Designing a minibinder against a ubiquinone biosynthesis O-methyltransferase

The target is a bacterial ubiquinone biosynthesis O-methyltransferase.

Target sequence: MLDFGCGTGLLSFSLRPLVGSLVGLDTSAGMLAEFEAKLAASGFDGMRTVCGGFDSAALEPGFDLIVSSMALHHVEDTAALLAGFYRLLKPGGRIALADLDLDGGRFHEDATGVFHNGFERKALAQLITTAGFAAVEVVTATQLRKPVQGEPRDFSVFLACGRKPL

Starting binder sequence: DEIEELERFIRQLYRRFIFFAENDDEDDDEIFQMLIVLNIVRILYANDEDFKELLEEADKLQKLIEERLRRRRRRRRR

A model of the two together, with the target as the first chain:
């Protein structure tokens, strides 16, 4: 499994018992230092990190699953990202990508590294299909309430799924 | 054995949720990731009849988490 934008590993560590091996990918060395510290304390094996982007030479194709939570909106070229995921997967491999629905509002108070304020589901599903994925589905995962400038605000989160053909 | 691993996984999530709810000391990022994980689990096992009962338990847990979050929002309205 690949965890794209793994941060400190919240998703990775939660899913580790359900997968054989895992790579956490993030551009932040500081986040990965925390991930590695948790890993050293956990006693888990079969996990490693890569500091870089989806095009890093340290990534070898052959993943069964690519997951991501709240990281897609930090990548400017969504089509290039999805093409990269397609290349990294085995035939029959799947994506499960959670991110913000487009609501016209701002989730991050600091816009540093934010290229998208969310995604329109139909347009995202089309990009996933264009990258070569089959069985494309986008569902509501949850709603997140977060204070923005001291005011509580609701943000909808989707889960987008697809499968690389055999 | 995959059924046993998924059952153990859901029970661990359920125990963590109950602990947070009883102590009223919930990390919002942890709760959010539980919801994402439960949705990924449903997608991974959706077409396997052998997992149907466990997916129903995952749905129950998700509803409990969502109801807890609604109650917390009401308490924090001032």
């Amino acid at each position: 499994m690949l965890d794209f934008g793994c941060g400190t590993g919240l998703l990775s560590f939660s899913l580790r018992p359900l997968v054989g091996s895992l790579v956490g990918l993030d551009t932040s060395a500081g986040m990965l230092a925390e991930f590695e510290a948790k890993l050293a304390a956990s006693g888990f094996d079969g996990m490693r990190t890569v500091c870089g982007g989806f095009d890093s030479a340290a990534l070898e194709p052959g993943f069964d699953l690519i997951v991501s939570s709240m990281a897609l909106h930090h990548v400017e070229d969504t089509a290039a990202l999805l093409a990269g995921f397609y290349r990294l997967l085995k035939p029959g491999g799947r994506i499960a990508l959670a991110d913000l629905d487009l609501d016209g509002g701002r989730f991050h108070e600091d816009a540093t590294g934010v290229f998208h304020n969310g995604f329109e589901r139909k347009a995202l599903a089309q990009l996933i299909t264009t990258a070569g994925f089959a069985a494309v589905e986008v569902v509501t995962a949850t709603q997140l309430r977060k204070p923005v400038q001291g005011e509580p605000r609701d943000f909808s989160v989707f889960l987008a799924c697809g499968r690389k053909p055999l | 054995d995959e059924i046993e691993e998924l059952e153990r996984f859901i029970r661990q999530l359920y125990r963590r949720f109950i602990f947070f709810a009883e102590n009223d000391d919930e990390d919002d990022d942890e709760i959010f990731q539980m919801l994402i994980v439960l949705n990924i689990v449903r997608i991974l096992y959706a077409n396997d009849e052998d997992f149907k009962e466990l997916l129903e338990e995952a749905d129950k847990l998700q509803k409990l988490i969502e109801e807890r979050l609604r109650r917390r929002r009401r308490r924090r309205r001032r």

Every structure and every effect on binding described here is computed, not measured.

1. What does E5R/I43V do in the binder's first and second helices? The modelled interaction gets stronger, and both substitutions are kept. Glu5 only grazes the target's Pro17 and Leu18, whereas Arg5 rests against Leu18, perhaps using the long hydrocarbon part of its side chain. Val43 meets the target's Cys161 just as the larger Ile43 does. Since the two change together, neither can take the credit alone.

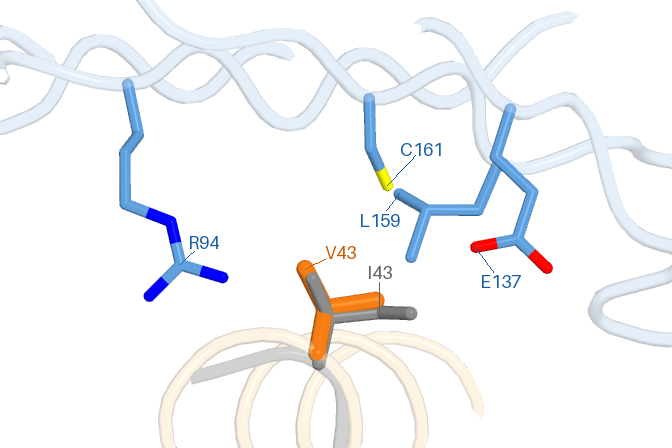
I43V near target Arg94, Leu159 and Cys161, with the old side chain gray, the new one orange and the target's residues blue. Dashes in these pictures mark polar contacts in a single prediction; the description keeps to bonds found in a majority of the models.

2. How does R76A, in the third helix, compare with the best design so far? The calculation is indifferent, so Arg76 stays. It brushes the target's Arg145, while Ala76 makes no lasting contact. Removing a positive charge near another can relieve repulsion, but this position seems too peripheral to matter.

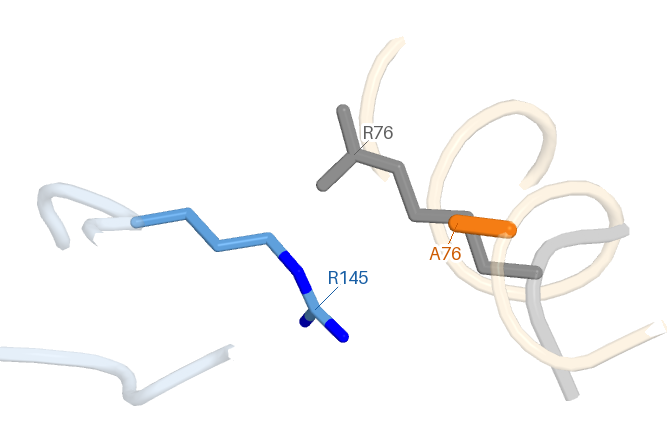
R76A shown with target Arg145.

3. What follows from I36T in the second helix? It is predicted to destabilize the complex and is dropped. Ile36 sits against Ala98 on a target strand. The threonine variant cannot be placed on the target with confidence, so its contacts are unknown. A plausible reading is that a smaller side chain bearing a hydroxyl suits this nonpolar spot poorly.

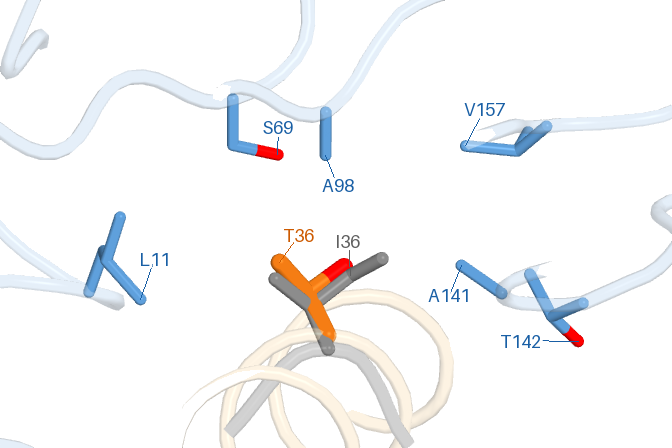
I36T among target Leu11, Ser69, Ala98 and Val157.

4. And N39F, one turn further along? The modelled interaction gets weaker, and Asn39 remains. Asparagine lies against the target's Ala141 and hydrogen-bonds to its backbone. Phe39 reaches the target's Leu159 instead, while binder Ile40 loses Leu159 and binder Arg5 loses the target's Leu18. The ring cannot supply the hydrogen bond, and it may also crowd out its neighbor.

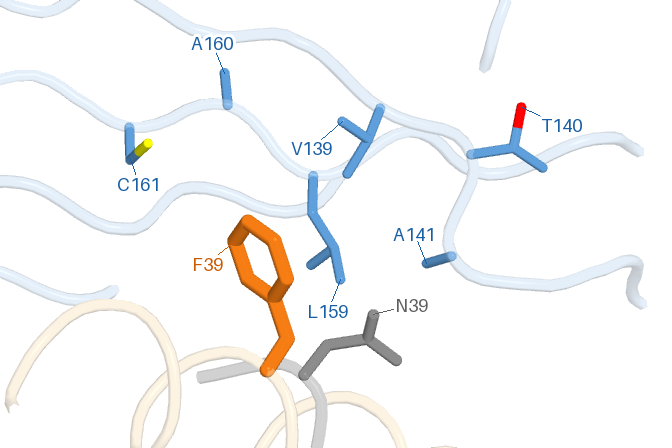
N39F beside target Val139, Ala141, Leu159 and Cys161.

5. Does R73L in the third helix change anything? The predicted stability is about the same, and the substitution is not adopted. Arg73 leans on the target's Arg145 despite their like charges. Leu73 keeps that contact without the charge, and binder Glu66 gains a hydrogen bond to the target's Thr142. These look like benefits, so the contacts do not explain the flat result.

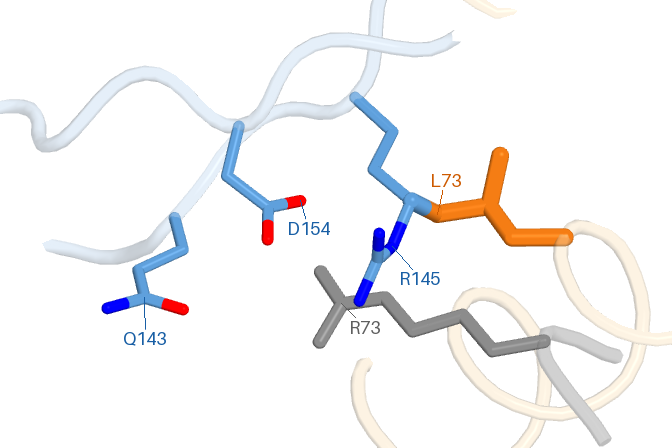
R73L with target Gln143, Arg145 and Asp154.

6. What happens with N39T/V43S/L69R, spread over the second and third helices? The combination is predicted to stabilize the complex and is carried forward. Leu69 has no steady partner, but the long, polar Arg69 hydrogen-bonds to the target's Thr142 and the backbone of Gln143. Thr39 gives up asparagine's backbone bond yet fits against target Ala141 and Leu159. Ser43 only skims target Val139, Leu159 and Cys161, where Val43 rests on Cys161. Binder Leu44 also gains packing with target Arg94, while binder Ile40 leaves target Val67. The new hydrogen bonds are a plausible source of the gain, though this step isolates no substitution.

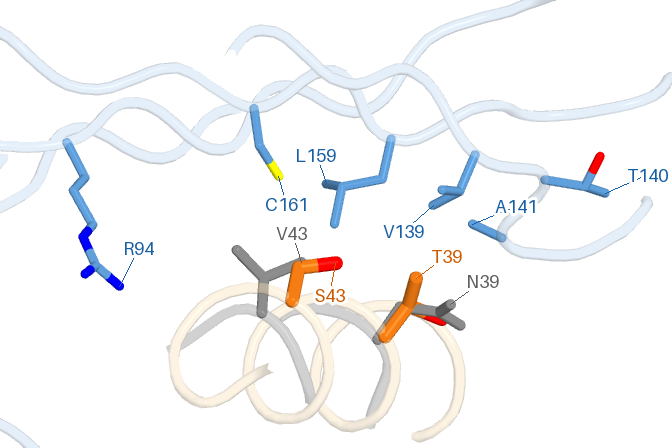
N39T and V43S facing target Val139, Ala141, Leu159 and Cys161.

7. How does the second helix take L35S/I40F? The pair is strongly disfavored by the calculation and is discarded. Ser35 keeps leucine's contact with the target's Thr142 and adds a hydrogen bond. Phe40 retains target Ala96 and Leu159 and extends to Leu15 and Leu65, and binder Thr39 and Glu66 gain hydrogen bonds too. However, binder Leu6 and Leu44 come away from target Leu18 and Leu65, respectively. The ring may displace existing packing, or Leu35 may be missed. Either way, added contacts need not mean a better fit.

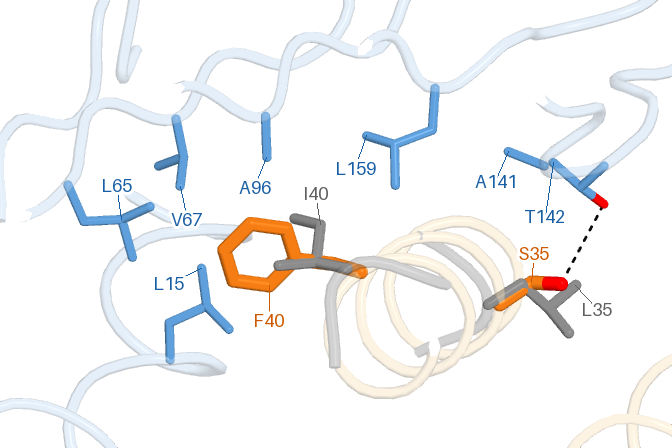
L35S/I40F with target Leu15, Leu65, Ala96, Thr142 and Leu159.

8. What comes of V37A in the same helix? The modelled interaction gets much stronger, making this the best design so far. Alanine touches the target's Leu15 just as valine does. The visible difference lies in the binder's first helix, where Gln12 now hydrogen-bonds to the backbone of target Phe13 and Ser14 and rests on Pro17. A smaller side chain at position 37 probably lets the binder settle closer to this target helix.

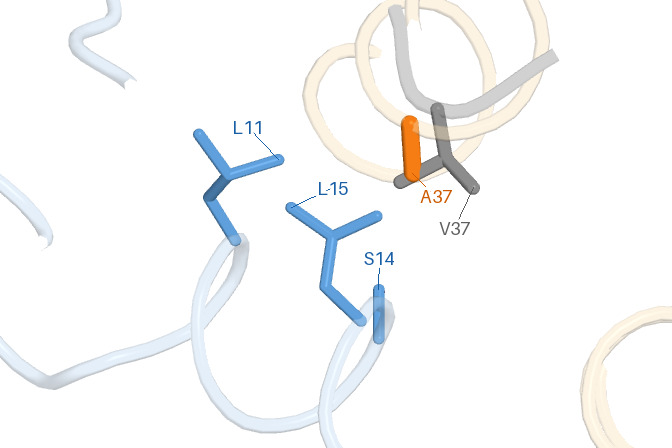
V37A next to target Leu11, Ser14 and Leu15.

9. Where does L6E, in the first helix, lead? It is predicted to destabilize the complex greatly, so Leu6 stays. Leucine nestles against the target's Leu18, which Glu6 hardly reaches. Binder Arg5 also loses Leu18, and binder Phe9 trades target Ser14 and Leu15 for Pro17. A carboxylate is a poor partner for a leucine, and the mismatch appears to unsettle this stretch of helix.

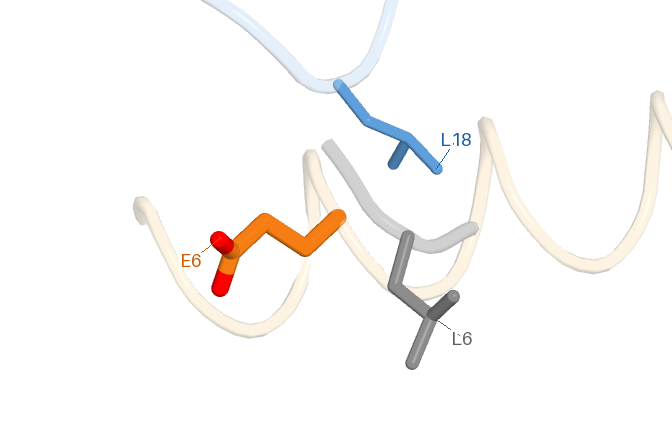
L6E opposite target Leu18.

10. What is the effect of Q12N/E30V/F32L across the first two helices? The calculation disfavors it, and none of the three is kept. The shorter Asn12 loses glutamine's bonds to the backbone of target Phe13 and Ser14 and only grazes Pro17. Phe32 spans target Met70, Thr142, Leu144 and Val157, of which Leu32 retains just Leu144. Val30, like Glu30, contacts target Leu10. Other contacts shift, including a new hydrogen bond from binder Arg16 to target Ser14. Lost reach at position 12, position 32 or both is the likely cost.

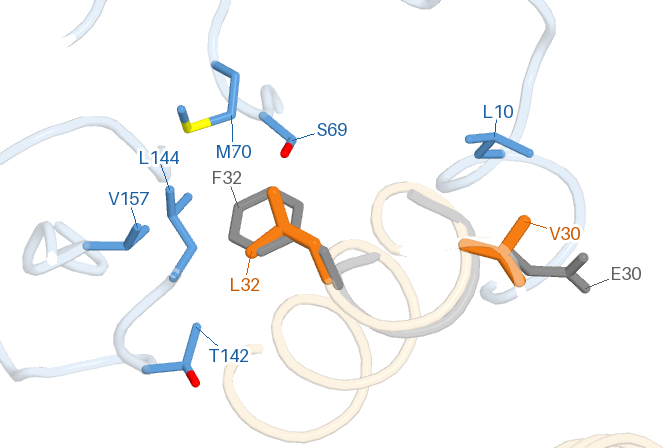
E30V and F32L with target Leu10, Met70, Thr142, Leu144 and Val157.

11. What about an aromatic ring in the third helix, with R73Y? The modelled interaction is essentially unchanged, and Arg73 is retained. Tyr73 lies against the target's Arg145 as arginine does, without the like charge. Together with the leucine in step 5, this suggests that repulsion here costs little.

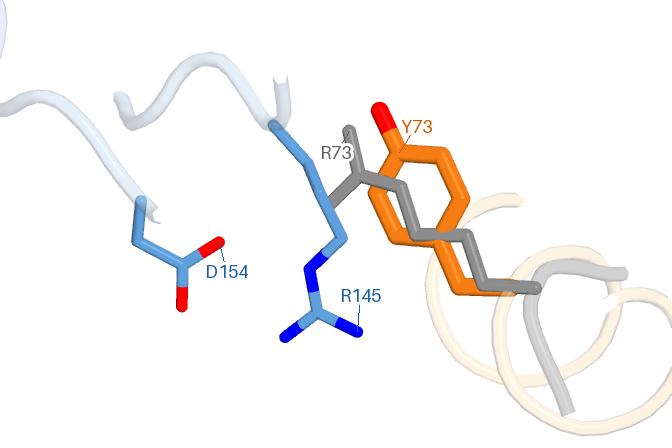
R73Y near target Arg145 and Asp154.

12. How does the paired substitution R71K/R73Y fare? It is neither favored nor disfavored by the calculation, so the best design so far stands. Neither Arg71 nor Lys71 holds a contact with the target, and Tyr73 again meets the target's Arg145. Exchanging one positive residue for another away from the interface appears to add nothing.

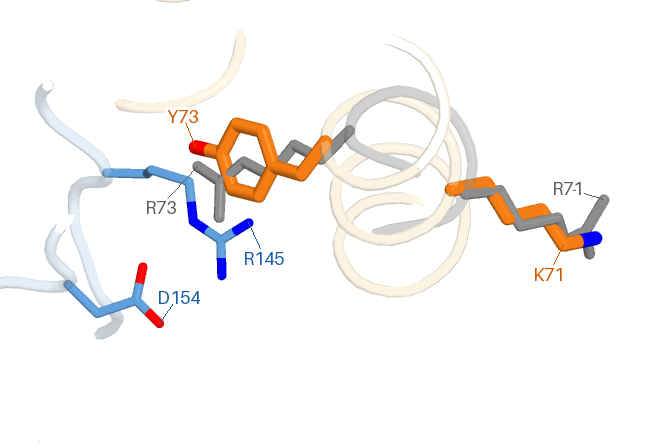
R71K/R73Y shown with target Arg145 and Asp154.

13. What does D29A/A37L/I40F do to the second helix? The modelled interaction gets far weaker, and the set is rejected. Ala29 gives up aspartate's faint touch on target Leu10. Leu37 reaches target Ser14 as well as Leu15, and Phe40 adds Leu15 to isoleucine's partners. Meanwhile, binder Arg5 and Leu6 lose target Leu18, and binder Phe9 loses Ser14. Extra bulk around Leu15 may pry the first helix away. That reading agrees with steps 7 and 8, although the substitutions cannot be separated here.

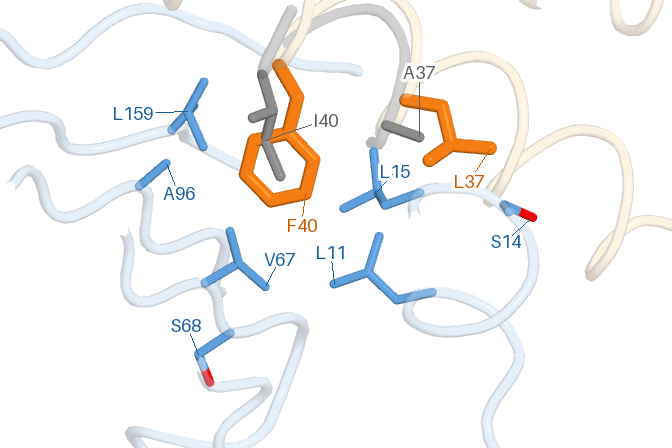
A37L and I40F among target Leu11, Ser14, Leu15, Val67, Ala96 and Leu159.

14. How does L6W/R69N, in the first and third helices, turn out? It is predicted to destabilize the complex and is left behind. Trp6 still covers the target's Leu18. Asn69, however, loses arginine's hydrogen bonds to target Thr142 and Gln143, and the bond from binder Glu66 to Thr142 goes too. Asparagine is probably too short to bridge the gap, though a cost from the bulky tryptophan cannot be excluded.

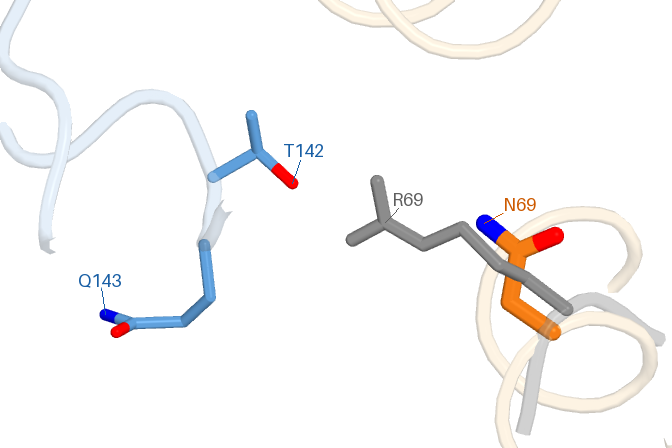
R69N beside target Thr142 and Gln143.

15. What results from F9V/D29E/S43V in the first two helices? Predicted stability stays about level, and the substitutions are not taken up. Val9 keeps phenylalanine's contact with target Leu18 but exchanges Ser14 and Leu15 for Pro17. Glu29 settles on target Leu10, and Val43 on Leu159 and Cys161, where their predecessors only brush the surface. Binder Tyr45 replaces Val41 against Leu18. Gains and losses may cancel, or each may simply be small.

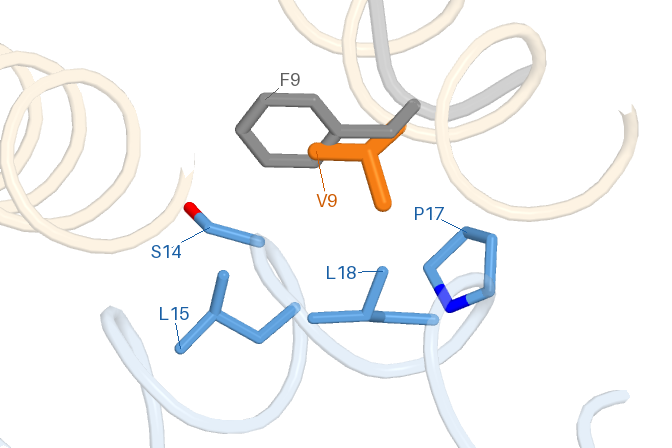
F9V with target Ser14, Leu15, Pro17 and Leu18.

The best design overall comes from step 8 and is strongly favored over the start by the calculation. It carries E5R/V37A/N39T/I43S/L69R.

Final binder sequence: DEIERLERFIRQLYRRFIFFAENDDEDDDEIFQMLIALTIVRSLYANDEDFKELLEEADKLQKLIEERRRRRRRRRRR

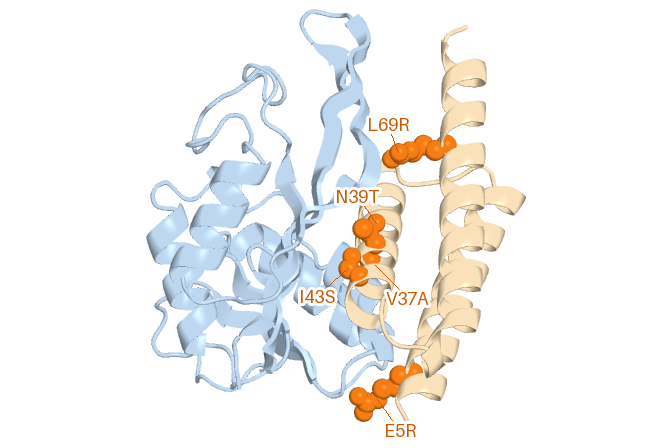
The whole final complex, with the target pale blue, the binder pale orange and the side chains that differ from the start as orange spheres.

Against this target, the predictions favor a closely fitted, largely nonpolar second helix. Aromatic Phe32 spans target Met70, Thr142, Leu144 and Val157, and Leu35 rests on Thr142. Ile36 supplies a hydrophobic partner for target Leu11 and Ala98, Ile40 for Leu11, Val67, Ala96 and Leu159, and Leu44 for Leu65. Small side chains have their place too: alanine is preferred at position 37, against target Leu15, and a compact threonine is accommodated at position 39.

On either side, the calculation favors keeping hydrophobic Leu6 on target Leu18, and appears to prefer polar side chains long enough to reach the target's backbone: Gln12 to Phe13 and Ser14, and Arg69 to Gln143, with a further bond to Thr142. Binder positions 71, 73 and 76 are insensitive to the substitutions tried.

The predictions argue most directly against glutamate at binder position 6, threonine at 36 and phenylalanine at 39. From combined substitutions, they also caution against added bulk at 37 and 40 and against shortening the side chains at 12, 32 and 69.